User: The target is a zinc-binding CMP/dCMP deaminase from Cytophagales. Where does the 65-residue minibinder sit on it?

Target: MDEHHKFLQRCHELALQAGRSGNTPVGAVIVREGVIVGEGIEATRPDNDITRHAEVEAIRDALNRLGTDKLTGCAMYTTHEPCILCSYAIRHYQISWVGFEHAVPAVGGVSSPWPILTAADIQIWTPPPMIVTFESPHDA

Starting binder: SVSERELLEILRTVDTPEGSRRLRNVMRRIGELLGDPEFGRKFEDPLERLKRKNREVKAAEAAAQ

The two are predicted to dock like this:
């Protein structure tokens, strides 16, 4: 089944919308039981607000749509490796699966010097999510 | 991007009082955006891990001199 492709394609559509608004072209979706329950586009511009990443926006949308305090059992698909801020949010809301296409080694929660998305030694958190990387269509 | 550069500056200084204060402020702002008063309240363990990693990176850079 190519369900991953469907969700990544939606991330790409959202990333295009971010780009048209002058933002970095990043898009993210939250999925529960095969259904998109939240969507987000990068919205750091024009205010240079480092808190308005696509992943945070997708989490906000999902919490609102589901009316819940946690996203247990949800997956995140995103075009780019979540940064440290988004990684903290992913861990806080107990998202258990994260898939992305493009690494962000400067500040990413998997590949940077500060890999908190994959940390297994923080007592207040549930186990880290499963991490899956996908090849971008342009890179394949 | 501008936001990536600002975050990197915060992370590179997280082992200092100013850097950790900047990070806590960003976390507080995210909690406000999410409407979640519990967001960032149990930040001490993740923060100490970031500080430790940052000190390790700086020590490795110094040893490579």
């Amino acid at each position: 089944m190519d369900e991953h492709h469907k969700f990544l394609q939606r991330c790409h559509e959202l990333a295009l919308q971010a780009g048209r608004s002058g933002n970095t072209p990043v898009g993210a979706v939250i999925v529960r039981e095969g259904v998109i329950v939240g969507e987000g586009i990068e919205a750091t511009r024009p205010d240079n607000d480092i808190t308005r990443h696509a992943e945070v926006e997708a989490i906000r949308d999902a919490l609102n749509r589901l009316g819940t305090d946690k996203l247990t059992g949800c997956a995140m698909y995103t075009t780019h490796e979540p940064c440290i801020l988004c990684s903290y949010a992913i861990r806080h809301y107990q998202i258990s699966w994260v898939g992305f296409e493009h690494a962000v080694p400067a500040v990413g929660g998997v590949s940077s010097p500060w890999p908190i998305l994959t940390a297994a030694d923080i007592q207040i958190w549930t186990p880290p999510p499963m991490i899956v990387t996908f090849e971008s269509p342009h890179d394949a | 991007s501008v936001s990536e550069r600002e975050l990197l500056e915060i992370l590179r200084t997280v082992d200092t009082p100013e850097g950790s204060r900047r990070l806590r402020n960003v976390m507080r702002r995210i909690g406000e955006l999410l409407g979640d008063p519990e967001f960032g309240r149990k930040f001490e363990d993740p923060l100490e891990r970031l500080k430790r990693k940052n000190r390790e990176v700086k020590a490795a850079e110094a040893a490579a001199q």

Expert: Its three helices cover a largely hydrophobic site that includes target Ile50, Ile84, Leu85, Tyr88, Val107 and Trp114. All structures and effects here come from a model's predictions, with no binding measurements behind them. Mutations are always in the binder, and the partners they touch belong to the target.

User: What happens with leucine in place of Ile30 and glutamate in place of Leu34?

Expert: In helix 2, Ile30 touches target Thr51 and Leu85, while Leu34 meets Arg60 and Tyr93. Computed binding goes down sharply, so the starting design remains the incumbent, the best so far. The mutant cannot be placed reliably; a charge may disrupt the packing at position 34.

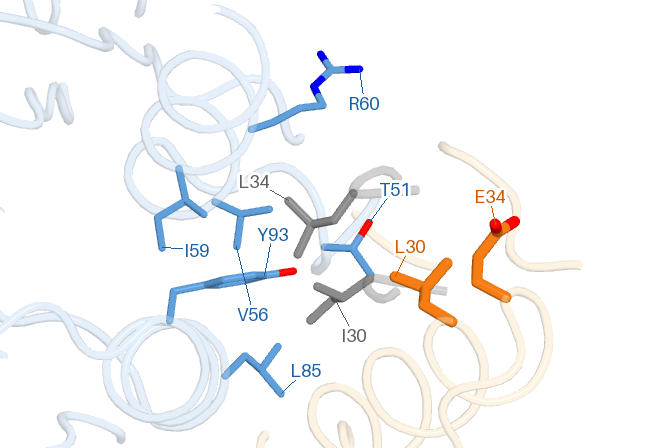
Leu30 and Glu34 (orange) are overlaid on the old side chains (gray) in the earlier pose, near target Thr51, Arg60, Leu85 and Tyr93 (blue). In every panel, a dashed line is a polar contact in that particular model; the description keeps to bonds found in a majority of the models.

User: And tryptophan in place of Asp36, with asparagine in place of Arg52?

Expert: Loop residue Asp36 hydrogen-bonds to target His92 and Tyr93, and binder Arg52 in helix 3 forms a salt bridge with Asp121. Predicted affinity decreases greatly. Trp36 merely rests against His92, and Asn52 has no stable partner. The lost polar bonds probably outweigh binder Leu34's added contacts with Val56 and Ile59.

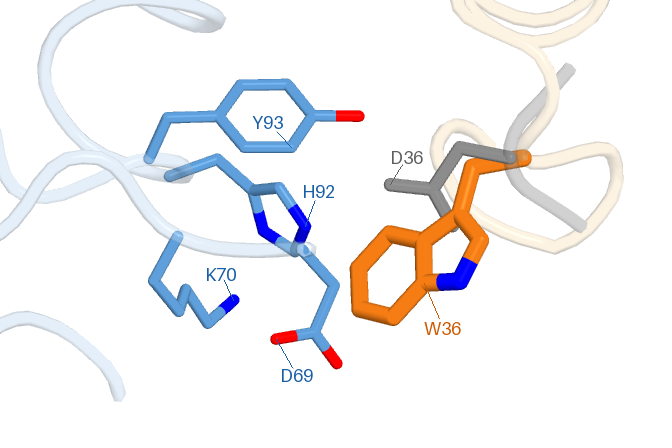
Tryptophan in place of Asp36 appears with target His92 and Tyr93.

User: What about aspartate in place of Glu4 and lysine in place of Leu34?

Expert: Glu4 in helix 1 touches target Val107, and Leu34 lies against Arg60 and Tyr93. The pair is expected to hurt badly. No dependable pose emerges, perhaps because lysine brings a positive charge near Arg60.

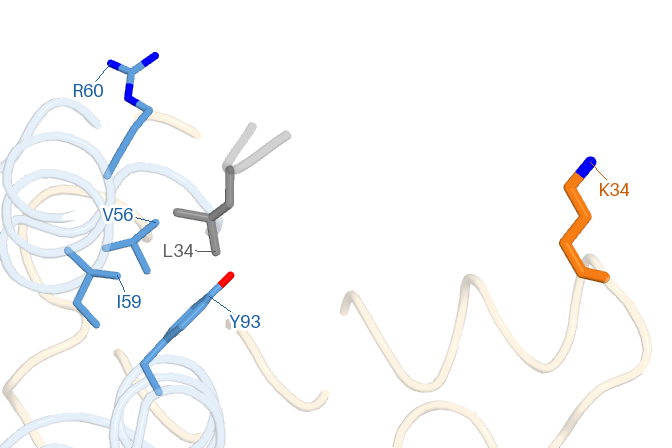
Lysine in place of Leu34 is overlaid on the earlier pose near target Arg60 and Tyr93.

User: Histidine in place of Leu34, with lysine in place of Arg49?

Expert: Leu34 has those same partners; Arg49 in helix 3 touches target Ala119 and Ile122 and pairs with Asp121. Computed binding goes down steeply, and the binder's placement is uncertain. Position 34 seems to prefer a nonpolar side chain, though it never changes alone.

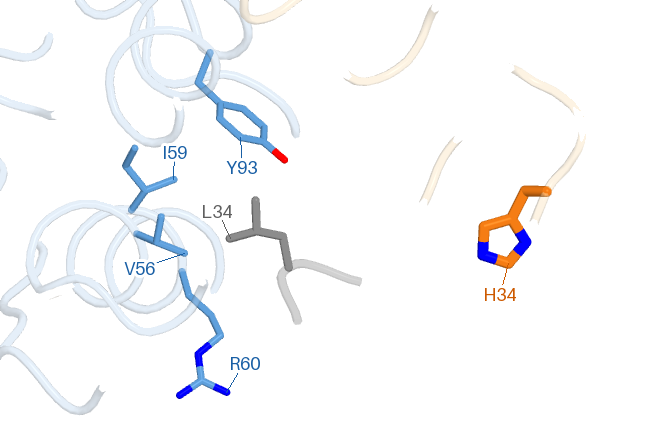
Histidine in place of Leu34 is overlaid on the earlier pose near target Val56, Ile59, Arg60 and Tyr93.

User: How about aspartate in place of Leu7 and valine in place of Leu8?

Expert: In helix 1, Leu7 contacts target Cys83, Leu85 and Val107, and Leu8 contacts Val107 and Trp114. Predicted affinity decreases sharply, with no reliable pose. Burying a carboxylate among nonpolar groups is probably costly, and valine has less reach than leucine.

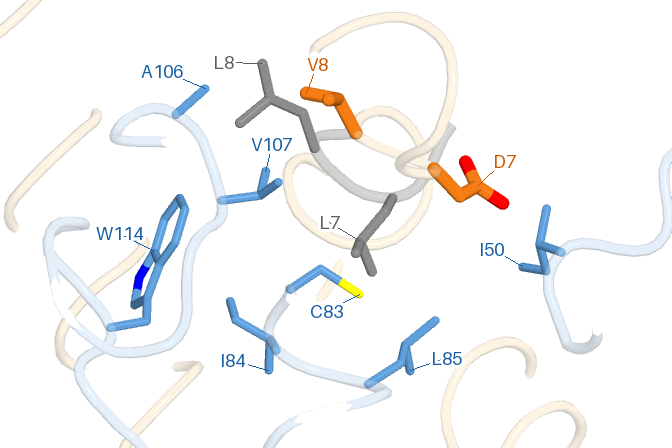
The new Asp7 and Val8 appear with target Cys83, Leu85, Val107 and Trp114.

User: Tryptophan in place of Arg49, with arginine in place of Lys58?

Expert: Arg49 meets target Ala119, Asp121 and Ile122, while Lys58, further along helix 3, has no lasting contact. Computed binding goes up, and this mutant becomes the incumbent. Trp49 spreads across Trp114, Pro115, Ile116, Ala119 and Ile122 and hydrogen-bonds to Asp121, and binder Asp45 now touches Ile124. Arg58 stays off the target. Broader packing is a plausible reason, although the mutations are not separated.

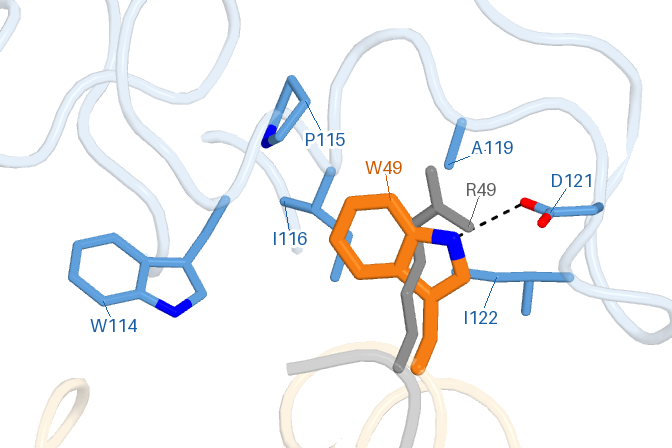
Tryptophan in place of Arg49 appears with target Trp114, Pro115, Ile116 and Asp121.

User: What of glutamate in place of Val2 and valine in place of Asp36?

Expert: Val2, at the start of helix 1, touches target Asn48; Asp36 bonds to His92 and Tyr93. This is expected to hurt greatly. Glu2 still meets Asn48, but Val36 only grazes Tyr93, suggesting that the lost hydrogen bonds matter.

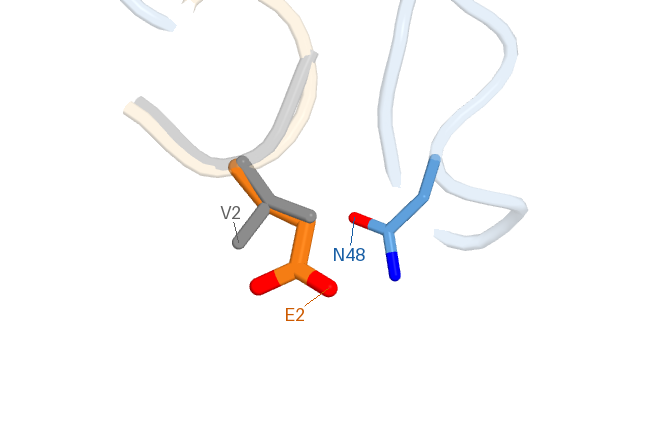
Glutamate in place of Val2 is shown beside target Asn48.

User: Glutamate in place of Phe39, with histidine in place of Lys53?

Expert: In helix 3, Phe39 nestles among target Tyr88, Ala89, His92 and Tyr93, while Lys53 brushes Pro113 and Trp114. Predicted affinity decreases steeply. Glu39 instead forms a salt bridge with Lys70, and His53 skims Pro113 through Pro115. The new ion pair apparently cannot replace aromatic packing.

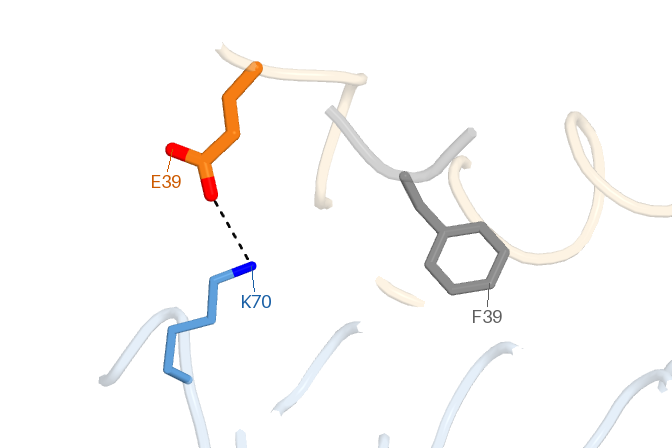
Glutamate in place of Phe39 appears with target Lys70, the old binder overlaid on the new pose.

User: And lysine in place of Leu11, with phenylalanine in place of Trp49?

Expert: Leu11 in helix 1 sits against target Ile84 and Trp114, and Trp49 covers the patch from Trp114 to Ile122. Computed binding goes far down, with no trustworthy pose. Lysine would put a charge in a greasy spot, and phenylalanine cannot hydrogen-bond to Asp121; either could contribute.

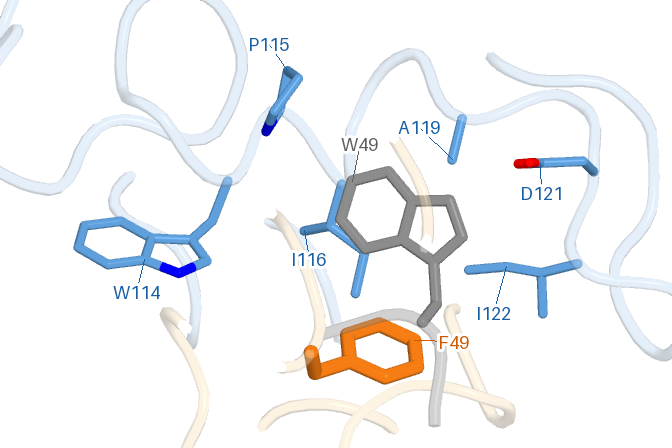
Phenylalanine in place of Trp49 is overlaid on the earlier pose near target Trp114, Asp121 and Ile122.

User: Valine in place of Leu7, with arginine in place of Leu50?

Expert: Leu7 touches target Cys83, Leu85 and Val107; Leu50 in helix 3 touches Trp114 and Ile116. The pair is expected to hurt severely. Val7 keeps only Val107, while Arg50 keeps Trp114 and bonds to the Pro113 backbone. Binder Val2, Arg12 and Ile30 also lose contacts, so thinner packing probably outweighs the new hydrogen bonding.

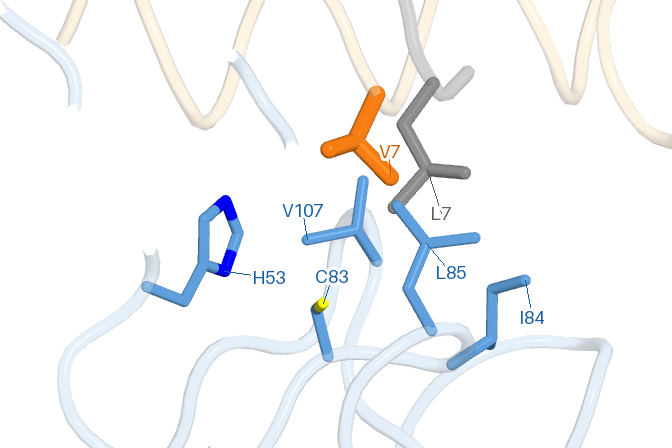
Valine in place of Leu7 appears with target Cys83, Leu85 and Val107.

User: What about lysine in place of both Arg12 and Val26?

Expert: Arg12 in helix 1 leans on target Trp114, and Val26 in helix 2 on Ile50 and Leu85. Predicted affinity is about unchanged, and the incumbent stays. Both lysines keep those partners, and Lys26 adds Thr51. Their hydrocarbon stems may supply similar packing.

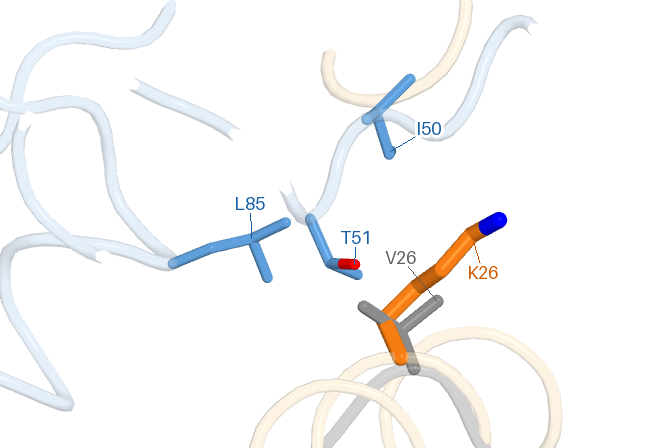
Lysine in place of Val26 is shown with target Ile50, Thr51 and Leu85.

User: Tyrosine in place of Asp36, with alanine in place of Val57?

Expert: Asp36 bonds to target His92 and Tyr93, and Val57 in helix 3 touches Pro113. Computed binding goes down sharply. Tyr36 lies against His92 without either hydrogen bond, and Ala57 loses contact. Every replacement of Asp36 has given up those bonds, a likely shared cause.

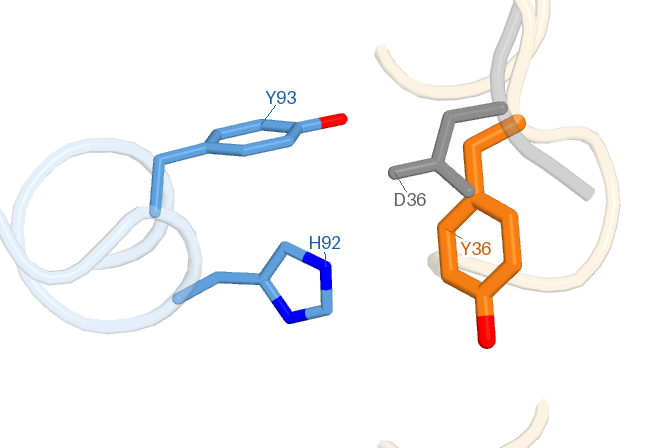
Tyrosine in place of Asp36 appears with target His92 and Tyr93.

User: How about leucine in place of Trp49 and alanine in place of Arg52?

Expert: Trp49 covers the target patch around Ile116, and both old residues bond to Asp121. Computed binding holds roughly level, so the incumbent is kept. Leu49 touches only Ile116 and Ala52 has no partner, while binder Lys53 settles against Pro115. The contacts do not explain so mild a result, but bonds to Asp121 appear dispensable.

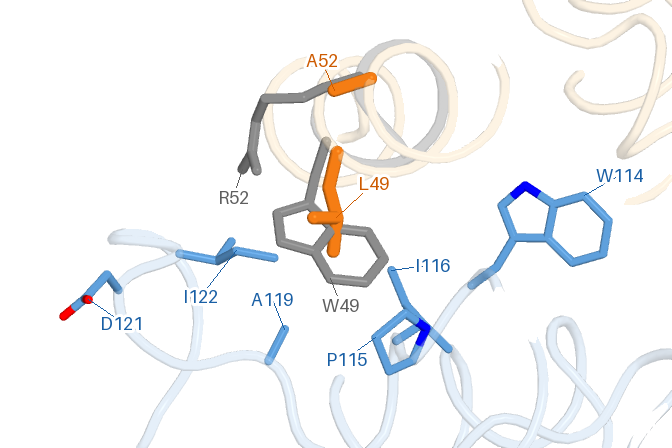
The new Leu49 and Ala52 are shown with target Ile116, Asp121 and Ile122.

User: Glycine in place of Leu7, with phenylalanine in place of Leu50?

Expert: Leu7 meets target Cys83, Leu85 and Val107, and Leu50 meets Trp114 and Ile116. Predicted affinity decreases. Gly7 has no stable contact and binder Leu8 loses Val107, whereas Phe50 keeps its partners and adds Ile84. The ring may partly offset the gap along helix 1.

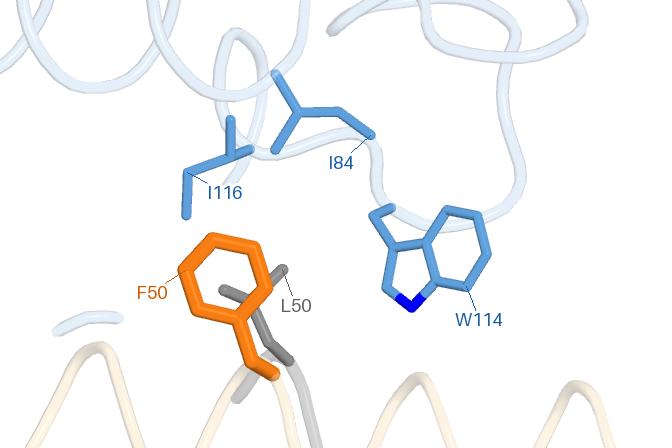
Phenylalanine in place of Leu50 appears with target Ile84, Trp114 and Ile116.

User: And methionine in place of Phe43, with isoleucine in place of Leu50?

Expert: Phe43 in helix 3 rests on target Tyr88, and Leu50 on Trp114 and Ile116. This is expected to make little difference, and the incumbent stands. Met43 keeps Tyr88 and Ile50 keeps only Ile116, suggesting some freedom among hydrophobic shapes.

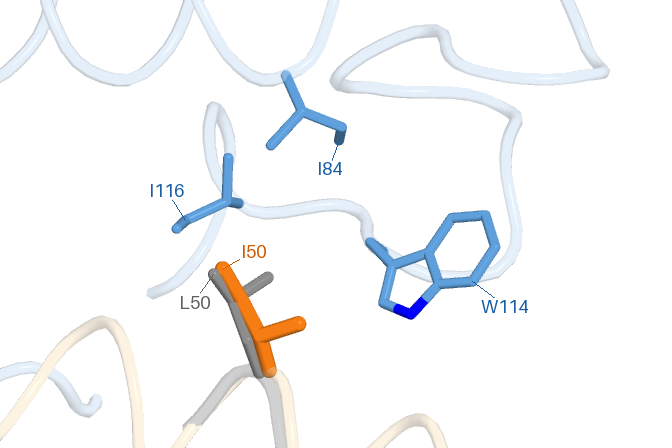
Isoleucine in place of Leu50 is shown with target Ile84, Trp114 and Ile116.

User: Glutamate in place of both Arg29 and Asp45?

Expert: Arg29 in helix 2 forms a salt bridge with target Asp49 and touches Thr51; Asp45 in helix 3 touches Ile124. Predicted affinity increases, making this the incumbent. Glu29 only grazes Thr51, but Glu45 lies along Ile122, Gln123 and Ile124 and hydrogen-bonds to the Gln123 backbone. Binder Phe39 and Phe43 gain backbone hydrogen bonds to Tyr88. The longer reach at 45 may contribute, though neither mutation is seen alone.

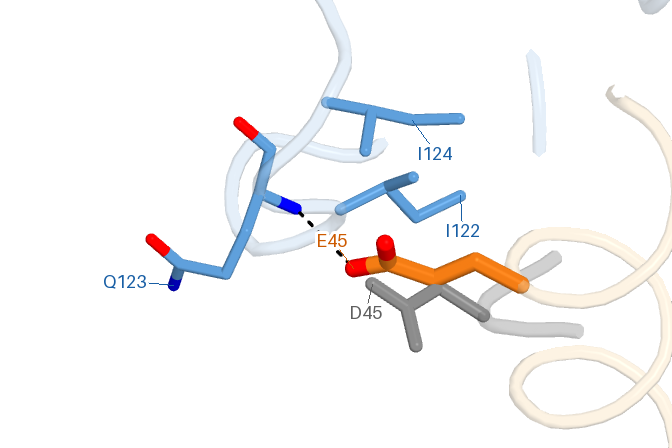
Glutamate in place of Asp45 appears with target Ile122, Gln123 and Ile124.

User: What of proline in place of Val2 and glutamine in place of Asn54?

Expert: Val2 now just brushes target Asn48, and Asn54 in helix 3 hydrogen-bonds to Trp114. The pair is expected to help, and the mutant takes over as incumbent. The contacts stay the same and do not explain the gain. Proline may simply suit the start of a helix.

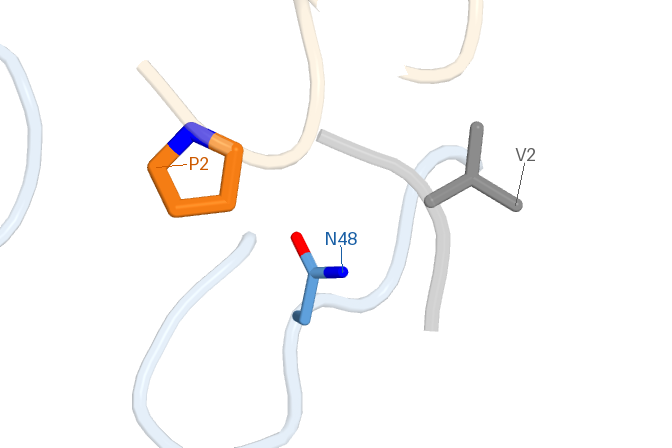
Proline in place of Val2 appears with target Asn48, the old binder overlaid on the new pose.

User: Arginine in place of Glu4, with leucine in place of Val57?

Expert: Glu4 touches target Val107, and Val57 skims Pro113. Predicted affinity stays about the same, leaving the incumbent in place. Arg4 adds Val104 and Leu57 sits more firmly on Pro113, but these contacts may be too peripheral to matter.

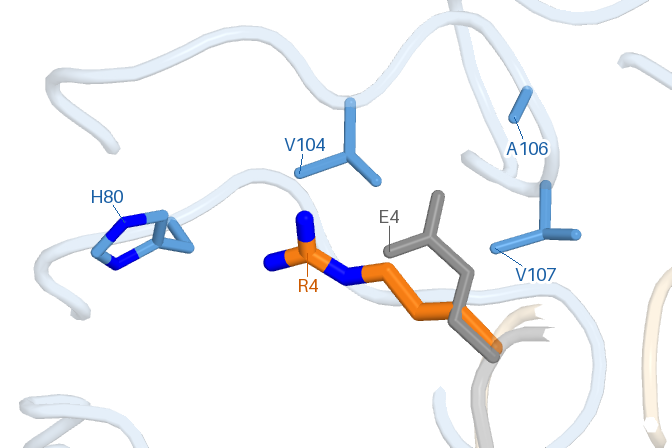
Arginine in place of Glu4 is shown with target Val104 and Val107.

User: Which design is best overall, and what does this target want?

Expert: The best carries Pro2, Glu29, Glu45, Trp49, Gln54 and Arg58, and its predicted affinity is far above the starting design's.

Final binder: SPSERELLEILRTVDTPEGSRRLRNVMREIGELLGDPEFGRKFEEPLEWLKRKQREVRAAEAAAQ

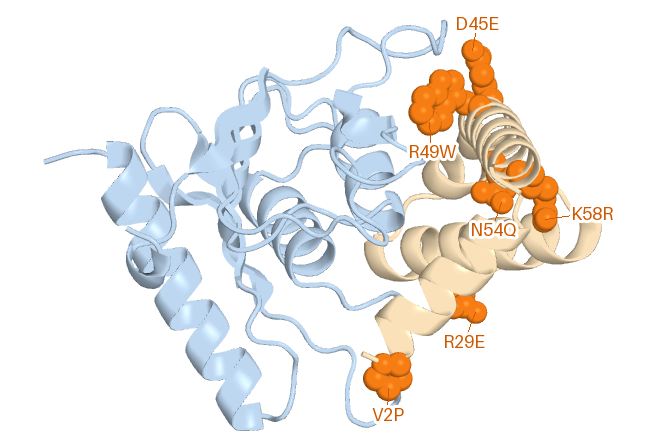
The final complex has the target in pale blue and the binder in pale orange, with changed side chains as orange spheres.

Because the mutations come in pairs, individual roles are inferred. The predictions favor leucines at binder positions 7, 8 and 11 over the target's Cys83 to Leu85 stretch, Val107 and Trp114. They also favor binder Leu34 against Arg60 and Tyr93, aromatic Phe39 beside Tyr88, and Asp36 as a small hydrogen-bonding partner for His92 and Tyr93.

Along helix 3, they favor hydrophobic residues at 43 and 50, glutamate at 45 reaching the target backbone, and tryptophan at 49, although leucine there with alanine at 52 does about as well. Binder positions 4, 12, 26 and 57 tolerate some change. The predictions argue against charge at 7, 11, 34, 39 or 50, against shrinking Leu7, and against trading Asp36's hydrogen bonds for hydrophobic bulk.